Scientist: The target is an OmpR/PhoB-type domain-containing protein from Mycobacteriales: MHLTPTEWGMLEVLVRNRGKLVGREELLKEVWGPAYATETHYLRVYLAQLRRKLEDDPSHPKHLLTESGMGYRFEA

The starting nanobody, numbered sequentially, is: QVQLQESGGGLVQAGGSLRLSCAASGNTSSLILMGWYRQAPGKEREFVAAILSTGSAFYADSVKGRFTISRDNAKNTVYLQMNSLKPEDTAVYYCASTFRGYWGQGTQVTVSS

Modelled complex:
Amino acid sequence: MHLTPTEWGMLEVLVRNRGKLVGREELLKEVWGPAYATETHYLRVYLAQLRRKLEDDPSHPKHLLTESGMGYRFEA
Amino acid sequence: QVQLQESGGGLVQAGGSLRLSCAASGNTSSLILMGWYRQAPGKEREFVAAILSTGSAFYADSVKGRFTISRDNAKNTVYLQMNSLKPEDTAVYYCASTFRGYWGQGTQVTVSS
């Protein structure tokens, strides 16, 4: 199993913030940089890719969670 | 399926050290994030440390600077080096594969004063 550099970057931010909401703008800035802070479609694409690779059931994730309208959270 | 087997627990005096091992067997190719959790009597299971297959490590605040997690991907083994142990570190320690939901049986660590 291989994750791309962007997938690793996103995963590391979420795992580092275990249990805490990471806002969309913050996550975009951390992974892609300040110029990408409004490009929320990247989050959806890459989260779907991470879920497909890491979750037992990507359509019902247990660990890589979306807080609708707010951001994302990793639960152990 | 994956089986996880912890070892290295035991009785140790405060200030002492122990090294826990977690050997993984079976279909281990997807073990991206491995971790250690612990549960003391009457308490909820709590996160201790985790390590990505890239080597990036993460720790609970209560163990930072005293515990070191490492992994040997070739041996499918994860280690927890526990130094400067305190009585409050007494617990059953569990190895887990976070995303796949595999858990070991636990190994007892008892730290006496």
């Amino acid at each position: 199993m291989h994750l791309t550099p962007t997938e690793w970057g996103m995963l590391e931010v979420l795992v580092r913030n275990r249990g805490k909401l990471v806002g969309r703008e913050e996550l975009l800035k951390e992974v892609w940089g300040p110029a990408y802070a409004t490009e929320t479609h990247y989050l959806r694409v890459y989260l779907a890719q991470l879920r497909r690779k890491l979750e037992d059931d990507p359509s019902h994730p247990k660990h890589l969670l979306t807080e609708s309208g707010m951001g994302y959270r990793f639960e152990a | 399926q994956v089986q996880l087997q912890e070892s290295g627990g035991g009785l140790v005096q405060a200030g002492g050290s122990l090294r826990l091992s977690c050997a993984a067997s079976g279909n281990t190719s997807s073990l991206i994030l491995m971790g250690w959790y612990r549960q003391a009597p009457g308490k909820e299971r709590e996160f201790v440390a985790a390590i990505l297959s890239t080597g990036s490590a993460f720790y609970a605040d209560s163990v930072k600077g005293r515990f070191t997690i490492s992994r040997d991907n070739a041996k499918n083994t994860v280690y927890l080096q526990m130094n400067s142990l305190k009585p409050e570190d007494t617990a059953v320690y569990y190895c887990a594969s976070t995303f796949r939901g595999y858990w070991g049986q636990g190994t007892q660590v008892t730290v006496s004063s």

Colleague: Every structure and binding effect here is computed, not measured.

Scientist: The nanobody's Phe99, in CDR3, nestles among target Leu11, Leu54, His63, Leu64 and Phe74. What would you expect Phe99→Val to do to binding?

Colleague: Probably weaken it. No reliable pose emerges, and valine is likely too short to fill that largely hydrophobic pocket.

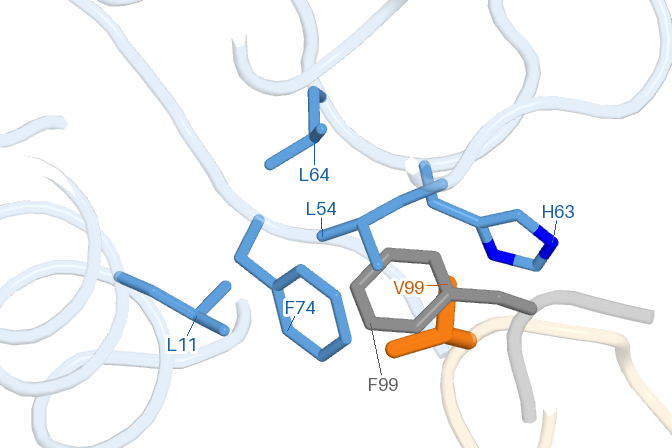
Phe99→Val, with the old side chain gray, the new one orange, and target Leu11, Leu54, His63, Leu64 and Phe74 blue. Each close-up shows one of several predicted models, with close polar atoms joined by dashes; the discussion ignores those that don't recur across predictions.

Scientist: Arg100 in CDR3 forms a salt bridge with target Asp56 and a hydrogen bond to target Leu54's backbone. Does Arg100→Lys outperform the starting design?

Colleague: No, they are predicted to perform alike. Lysine only grazes those residues, so arginine's bonds seem dispensable.

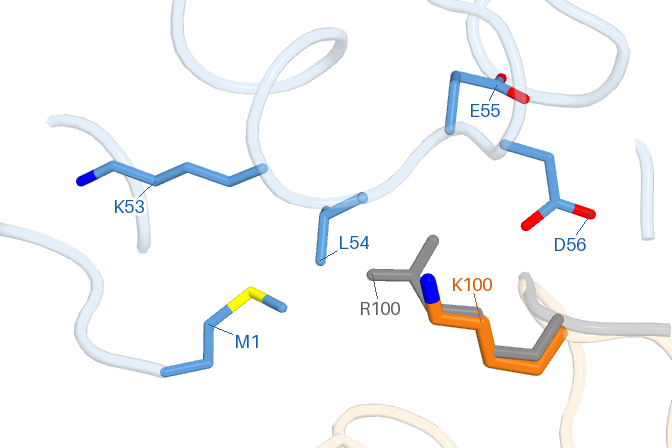
Arg100→Lys beside target Lys53, Leu54, Glu55 and Asp56.

Scientist: Does Arg100→Thr, removing that charge altogether, leave binding intact?

Colleague: Yes, and it improves predicted binding, making this the best design so far. Threonine has no lasting target contact, so the contacts don't explain the gain.

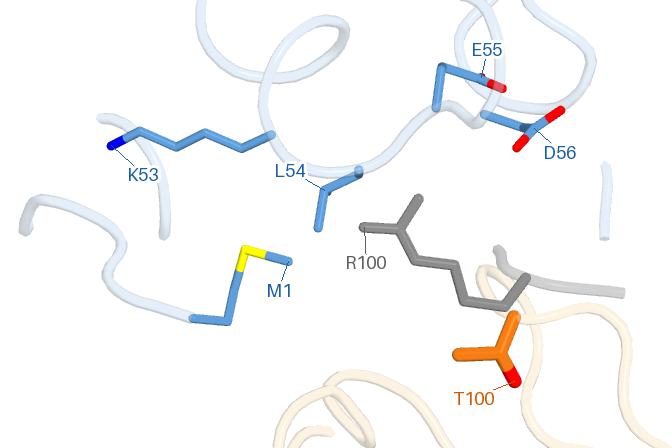
Arg100→Thr beside target Lys53, Leu54, Glu55 and Asp56.

Scientist: Thr98 in CDR3 rests against target Phe74 and Ala76. Is Thr98→Tyr likely to hurt the interaction?

Colleague: Yes, it likely hurts, and the pose becomes uncertain. The large ring may not fit there.

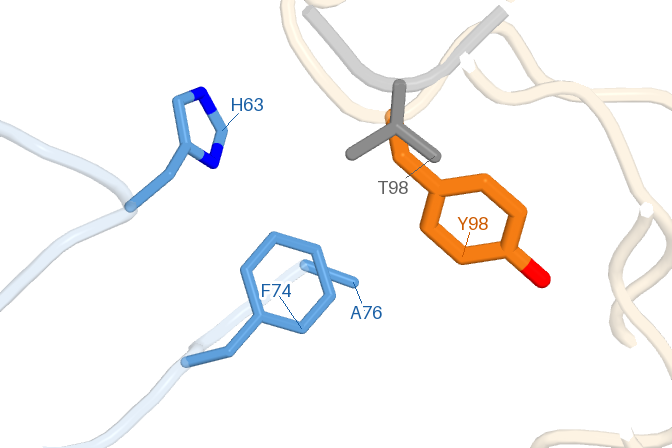
Thr98→Tyr near target His63, Phe74 and Ala76.

Scientist: Phe58 in CDR2 lies along target Glu12, Val15 and Arg16. Which direction does binding move with Phe58→Glu?

Colleague: Downward, in the prediction, with no dependable pose. Glutamate plausibly gives up nonpolar cover over Val15 while bringing negative charge near Glu12.

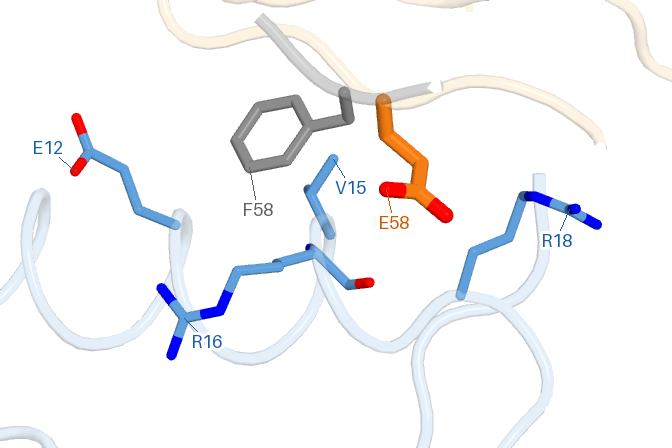
Phe58→Glu near target Glu12, Val15, Arg16 and Arg18.

Scientist: Ser53 in CDR2 brushes target Trp8, while Thr98 meets target Phe74 and Ala76. With Ser53→Leu and Thr98→Ile together, is binding tighter or looser than in the best design so far?

Colleague: Tighter, as modelled, and both substitutions carry forward. Leu53 settles against Trp8. Ile98 contacts Ala76, no longer Phe74, and its backbone hydrogen-bonds to target His63. Added hydrophobic surface may help, but neither substitution can be credited alone.

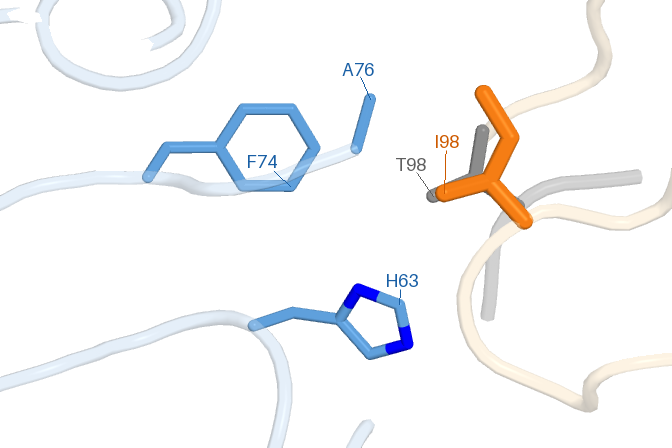
Thr98→Ile near target His63, Phe74 and Ala76.

Scientist: Ser56 in CDR2 hydrogen-bonds to target Glu12. What should Ser56→Met do to binding?

Colleague: Probably weaken it. Methionine reaches target Glu12, Val15 and Arg16, and the nanobody's Thr54 takes over the bond to Glu12. Phe58 trades Arg16 for target Arg18, and the nanobody's Leu33 loses Val15, so the longer side chain may displace useful neighbours.

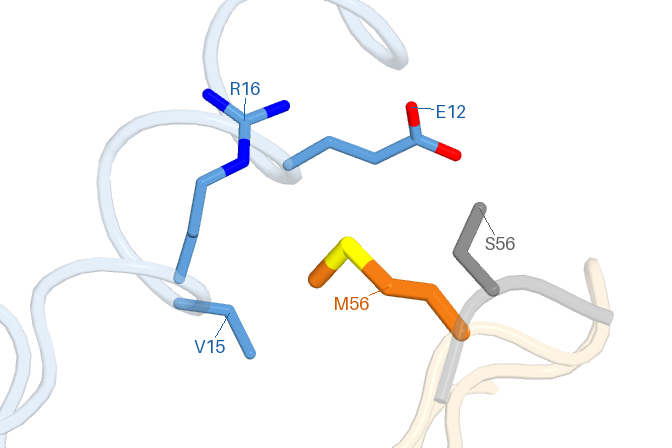
Ser56→Met near target Glu12, Val15 and Arg16.

Scientist: Phe99 still occupies the pocket around target Leu11 and Phe74. Does Phe99→Gly outperform the best design so far?

Colleague: No, it is predicted to underperform badly, without a trustworthy pose. Glycine presumably leaves the pocket empty and loosens the loop.

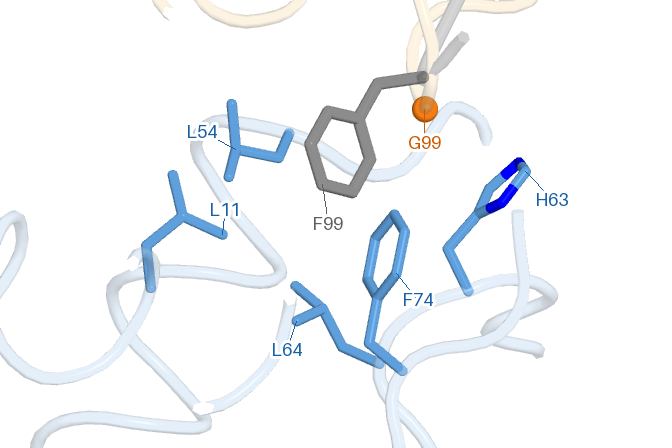
Phe99→Gly amid target Leu11, Leu54, His63, Leu64 and Phe74.

Scientist: Leu52 in CDR2 sits against target Trp8, Leu11 and Glu12. Does Leu52→Tyr leave binding intact?

Colleague: No, it severely impairs predicted binding, and no convincing pose is found. A spot on the target helix that suits leucine may be too tight for tyrosine.

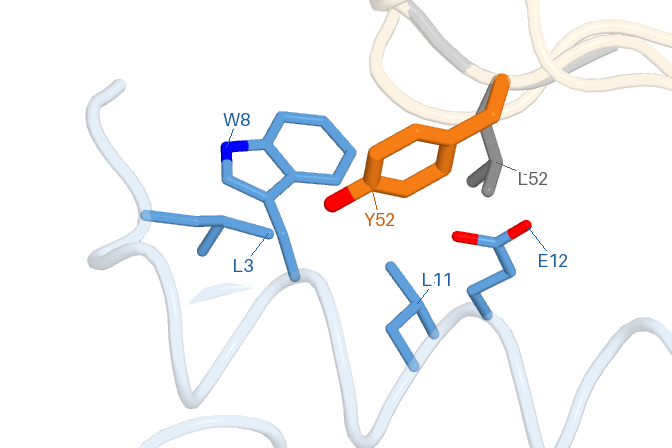
Leu52→Tyr laid onto the earlier design's pose, near target Leu3, Trp8, Leu11 and Glu12.

Scientist: Thr54 in CDR2 leans on target Trp8, and Phe99 fills its pocket. Are Thr54→Leu and Phe99→Tyr together likely to hurt?

Colleague: Yes, they likely hurt a great deal, leaving the pose unresolved. Burying tyrosine's hydroxyl could be costly, or leucine could crowd Trp8; this design cannot separate the two.

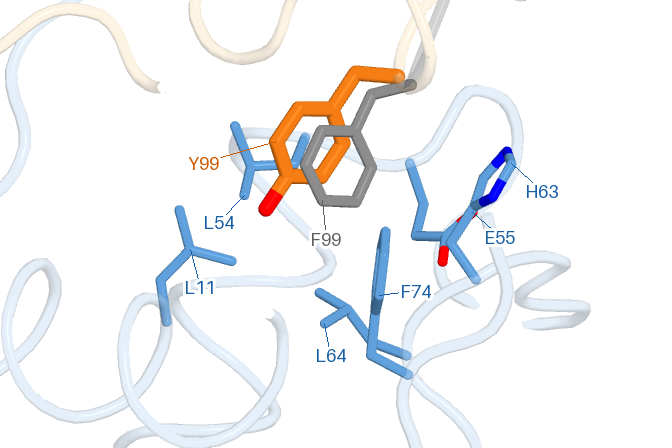
Phe99→Tyr laid onto the earlier design's pose, amid target Leu11, Leu54, His63, Leu64 and Phe74.

Scientist: Thr100 has no stable hold on the target. Which way does binding move with Thr100→Lys?

Colleague: Upward, by prediction, so lysine joins Leu53 and Ile98 in the best design so far. It skims target Lys53, Leu54, Glu55 and Asp56. Attraction to the acidic pair is possible, but lysine earlier only matched arginine, which threonine beat. The effect may depend on the other substitutions, and these faint contacts don't settle it.

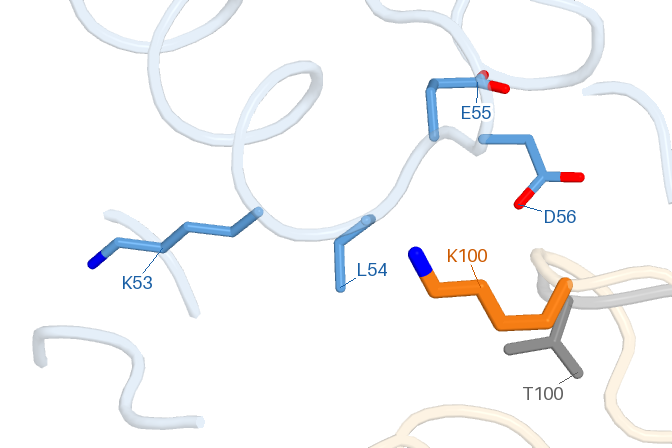
Thr100→Lys beside target Lys53, Leu54, Glu55 and Asp56.

Scientist: Phe58 covers target Val15 and Arg16, while Ile98 meets target His63 and Ala76. Do Phe58→Leu and Ile98→Thr together give a tighter or looser binder?

Colleague: Much looser, as computed. Leu58 keeps Val15 but swaps Arg16 for target Arg18, and Thr54 gains a hydrogen bond to target Glu12. Thr98 retains isoleucine's contacts. Losing the aromatic ring is a plausible cause, though either substitution could contribute.

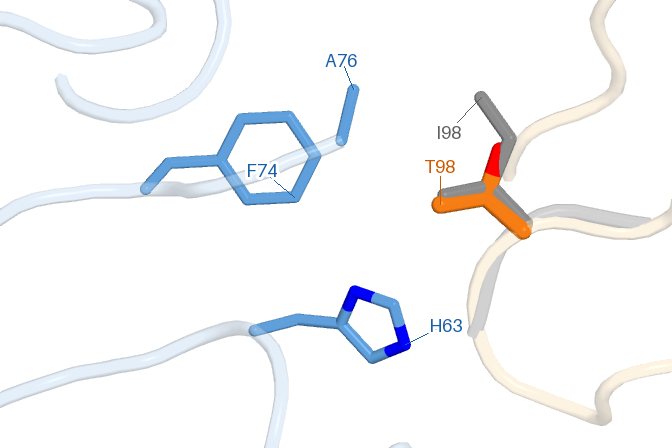
Ile98→Thr near target His63, Phe74 and Ala76.

Scientist: Thr54 touches target Trp8, and Lys100 skims the target from Lys53 to Asp56. What would you expect from Thr54→Ser with Lys100→Arg?

Colleague: Probably weaker binding. Ser54 hydrogen-bonds to target Glu12 instead of resting on Trp8, and Arg100 bonds to the backbone of target Lys53. New hydrogen bonds may not repay lost packing, but the blame can't be assigned to one substitution.

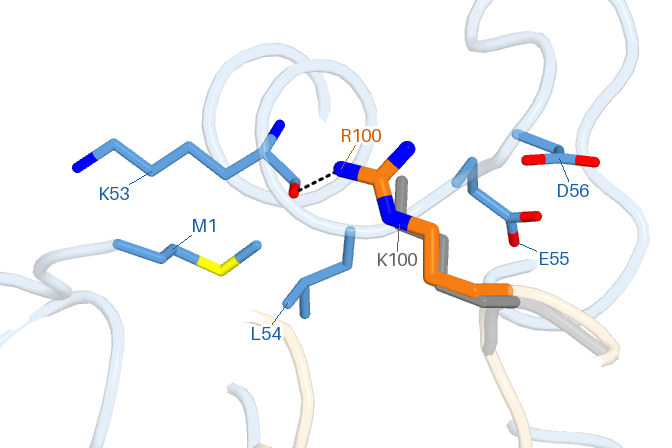
Lys100→Arg beside target Lys53, Leu54, Glu55 and Asp56.

Scientist: Ala57 in CDR2 makes no consistent target contact. Does Ala57→Thr outperform the best design so far?

Colleague: No, their predicted binding is alike, so alanine stays. Threonine just brushes target Arg16, suggesting a peripheral position.

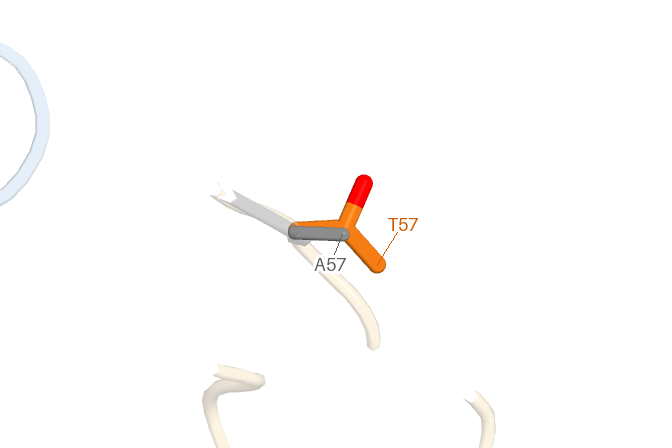
Ala57→Thr, with no target residue close enough to be drawn.

Scientist: Leu33 in CDR1 spans target Val15 and Phe74. Does Leu33→Ile leave binding intact?

Colleague: No, modelled binding drops sharply. Isoleucine keeps Phe74 but loses Val15, while Thr54 gains a hydrogen bond to target Glu12 and Phe99 picks up target Glu55. Branching closer to the backbone probably spoils the fit, despite the identical size.

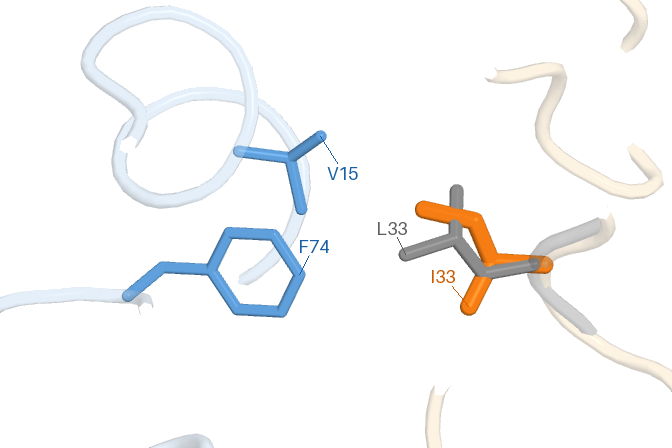
Leu33→Ile near target Val15 and Phe74.

Scientist: With Leu53, Ile98 and Lys100 in place, is Phe99→Val likely to hurt at the pocket around target Leu11 and Phe74?

Colleague: Yes, it likely hurts greatly, again with no reliable pose. Gains elsewhere apparently cannot make up for an underfilled pocket.

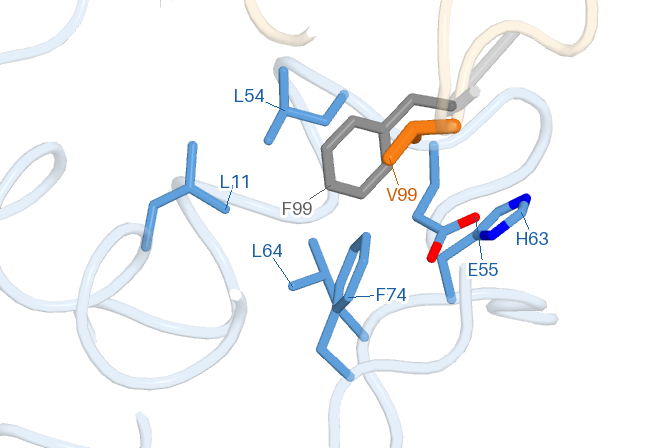
Phe99→Val amid target Leu11, Leu54, His63, Leu64 and Phe74.

Scientist: Ser29 in CDR1 lightly touches target Met1. Which direction does binding move with Ser29→Thr?

Colleague: Nowhere; the prediction stays about flat, and serine is kept. Threonine touches Met1 just as lightly, so its extra methyl seems to add little.

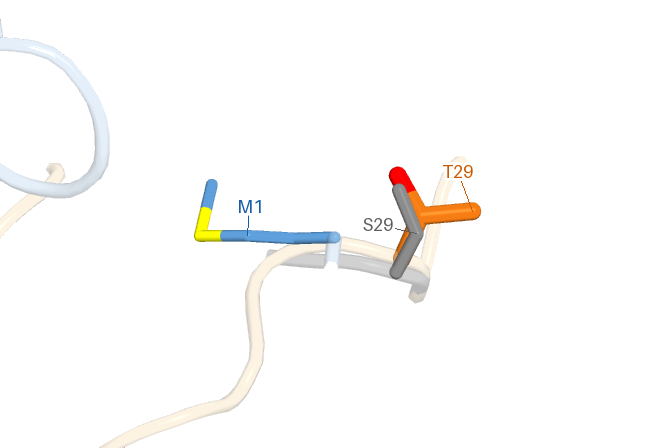
Ser29→Thr near target Met1.

Scientist: Which design is best overall?

Colleague: The one with Ser53→Leu, Thr98→Ile and Arg100→Lys. It has a confidently modelled interface and is predicted to bind far better than the start: QVQLQESGGGLVQAGGSLRLSCAASGNTSSLILMGWYRQAPGKEREFVAAILLTGSAFYADSVKGRFTISRDNAKNTVYLQMNSLKPEDTAVYYCASIFKGYWGQGTQVTVSS

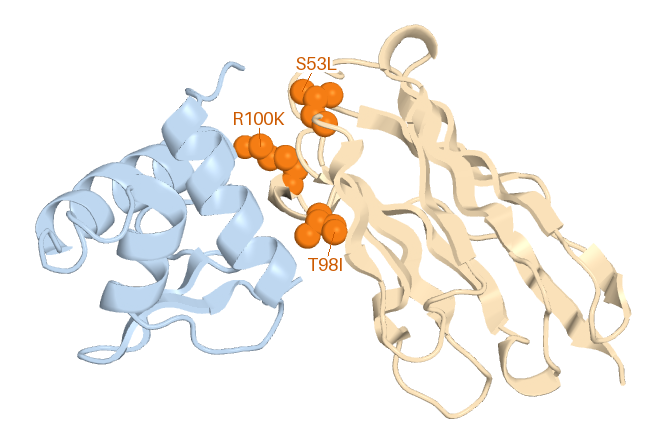
The final complex, with the target pale blue, the nanobody pale orange and side chains that differ from the start as orange spheres.

Scientist: What does this target want from a binder?

Colleague: The predictions favor closely fitted hydrophobic side chains: Phe99 in the pocket around target Leu11 and Phe74, Leu33 across target Val15 and Phe74, Leu52 against target Trp8 and Leu11, and Phe58 over target Val15 and Arg16. The nanobody's Ile32, Tyr37 and Phe47 also make contact but are untested.

Around that core, they favor Leu53 and Ile98 as a pair, and a small, polar Ser56 facing target Glu12. Lysine suits position 100 in this background, with no need for a salt bridge, while positions 29 and 57 tolerate threonine.

They disfavor shrinking Phe99, tyrosine at 52 or 98, glutamate at 58, methionine at 56 and isoleucine at 33. Nor is an extra hydrogen bond proof of progress: every design that gains one from binder position 54 to target Glu12 is predicted to bind worse.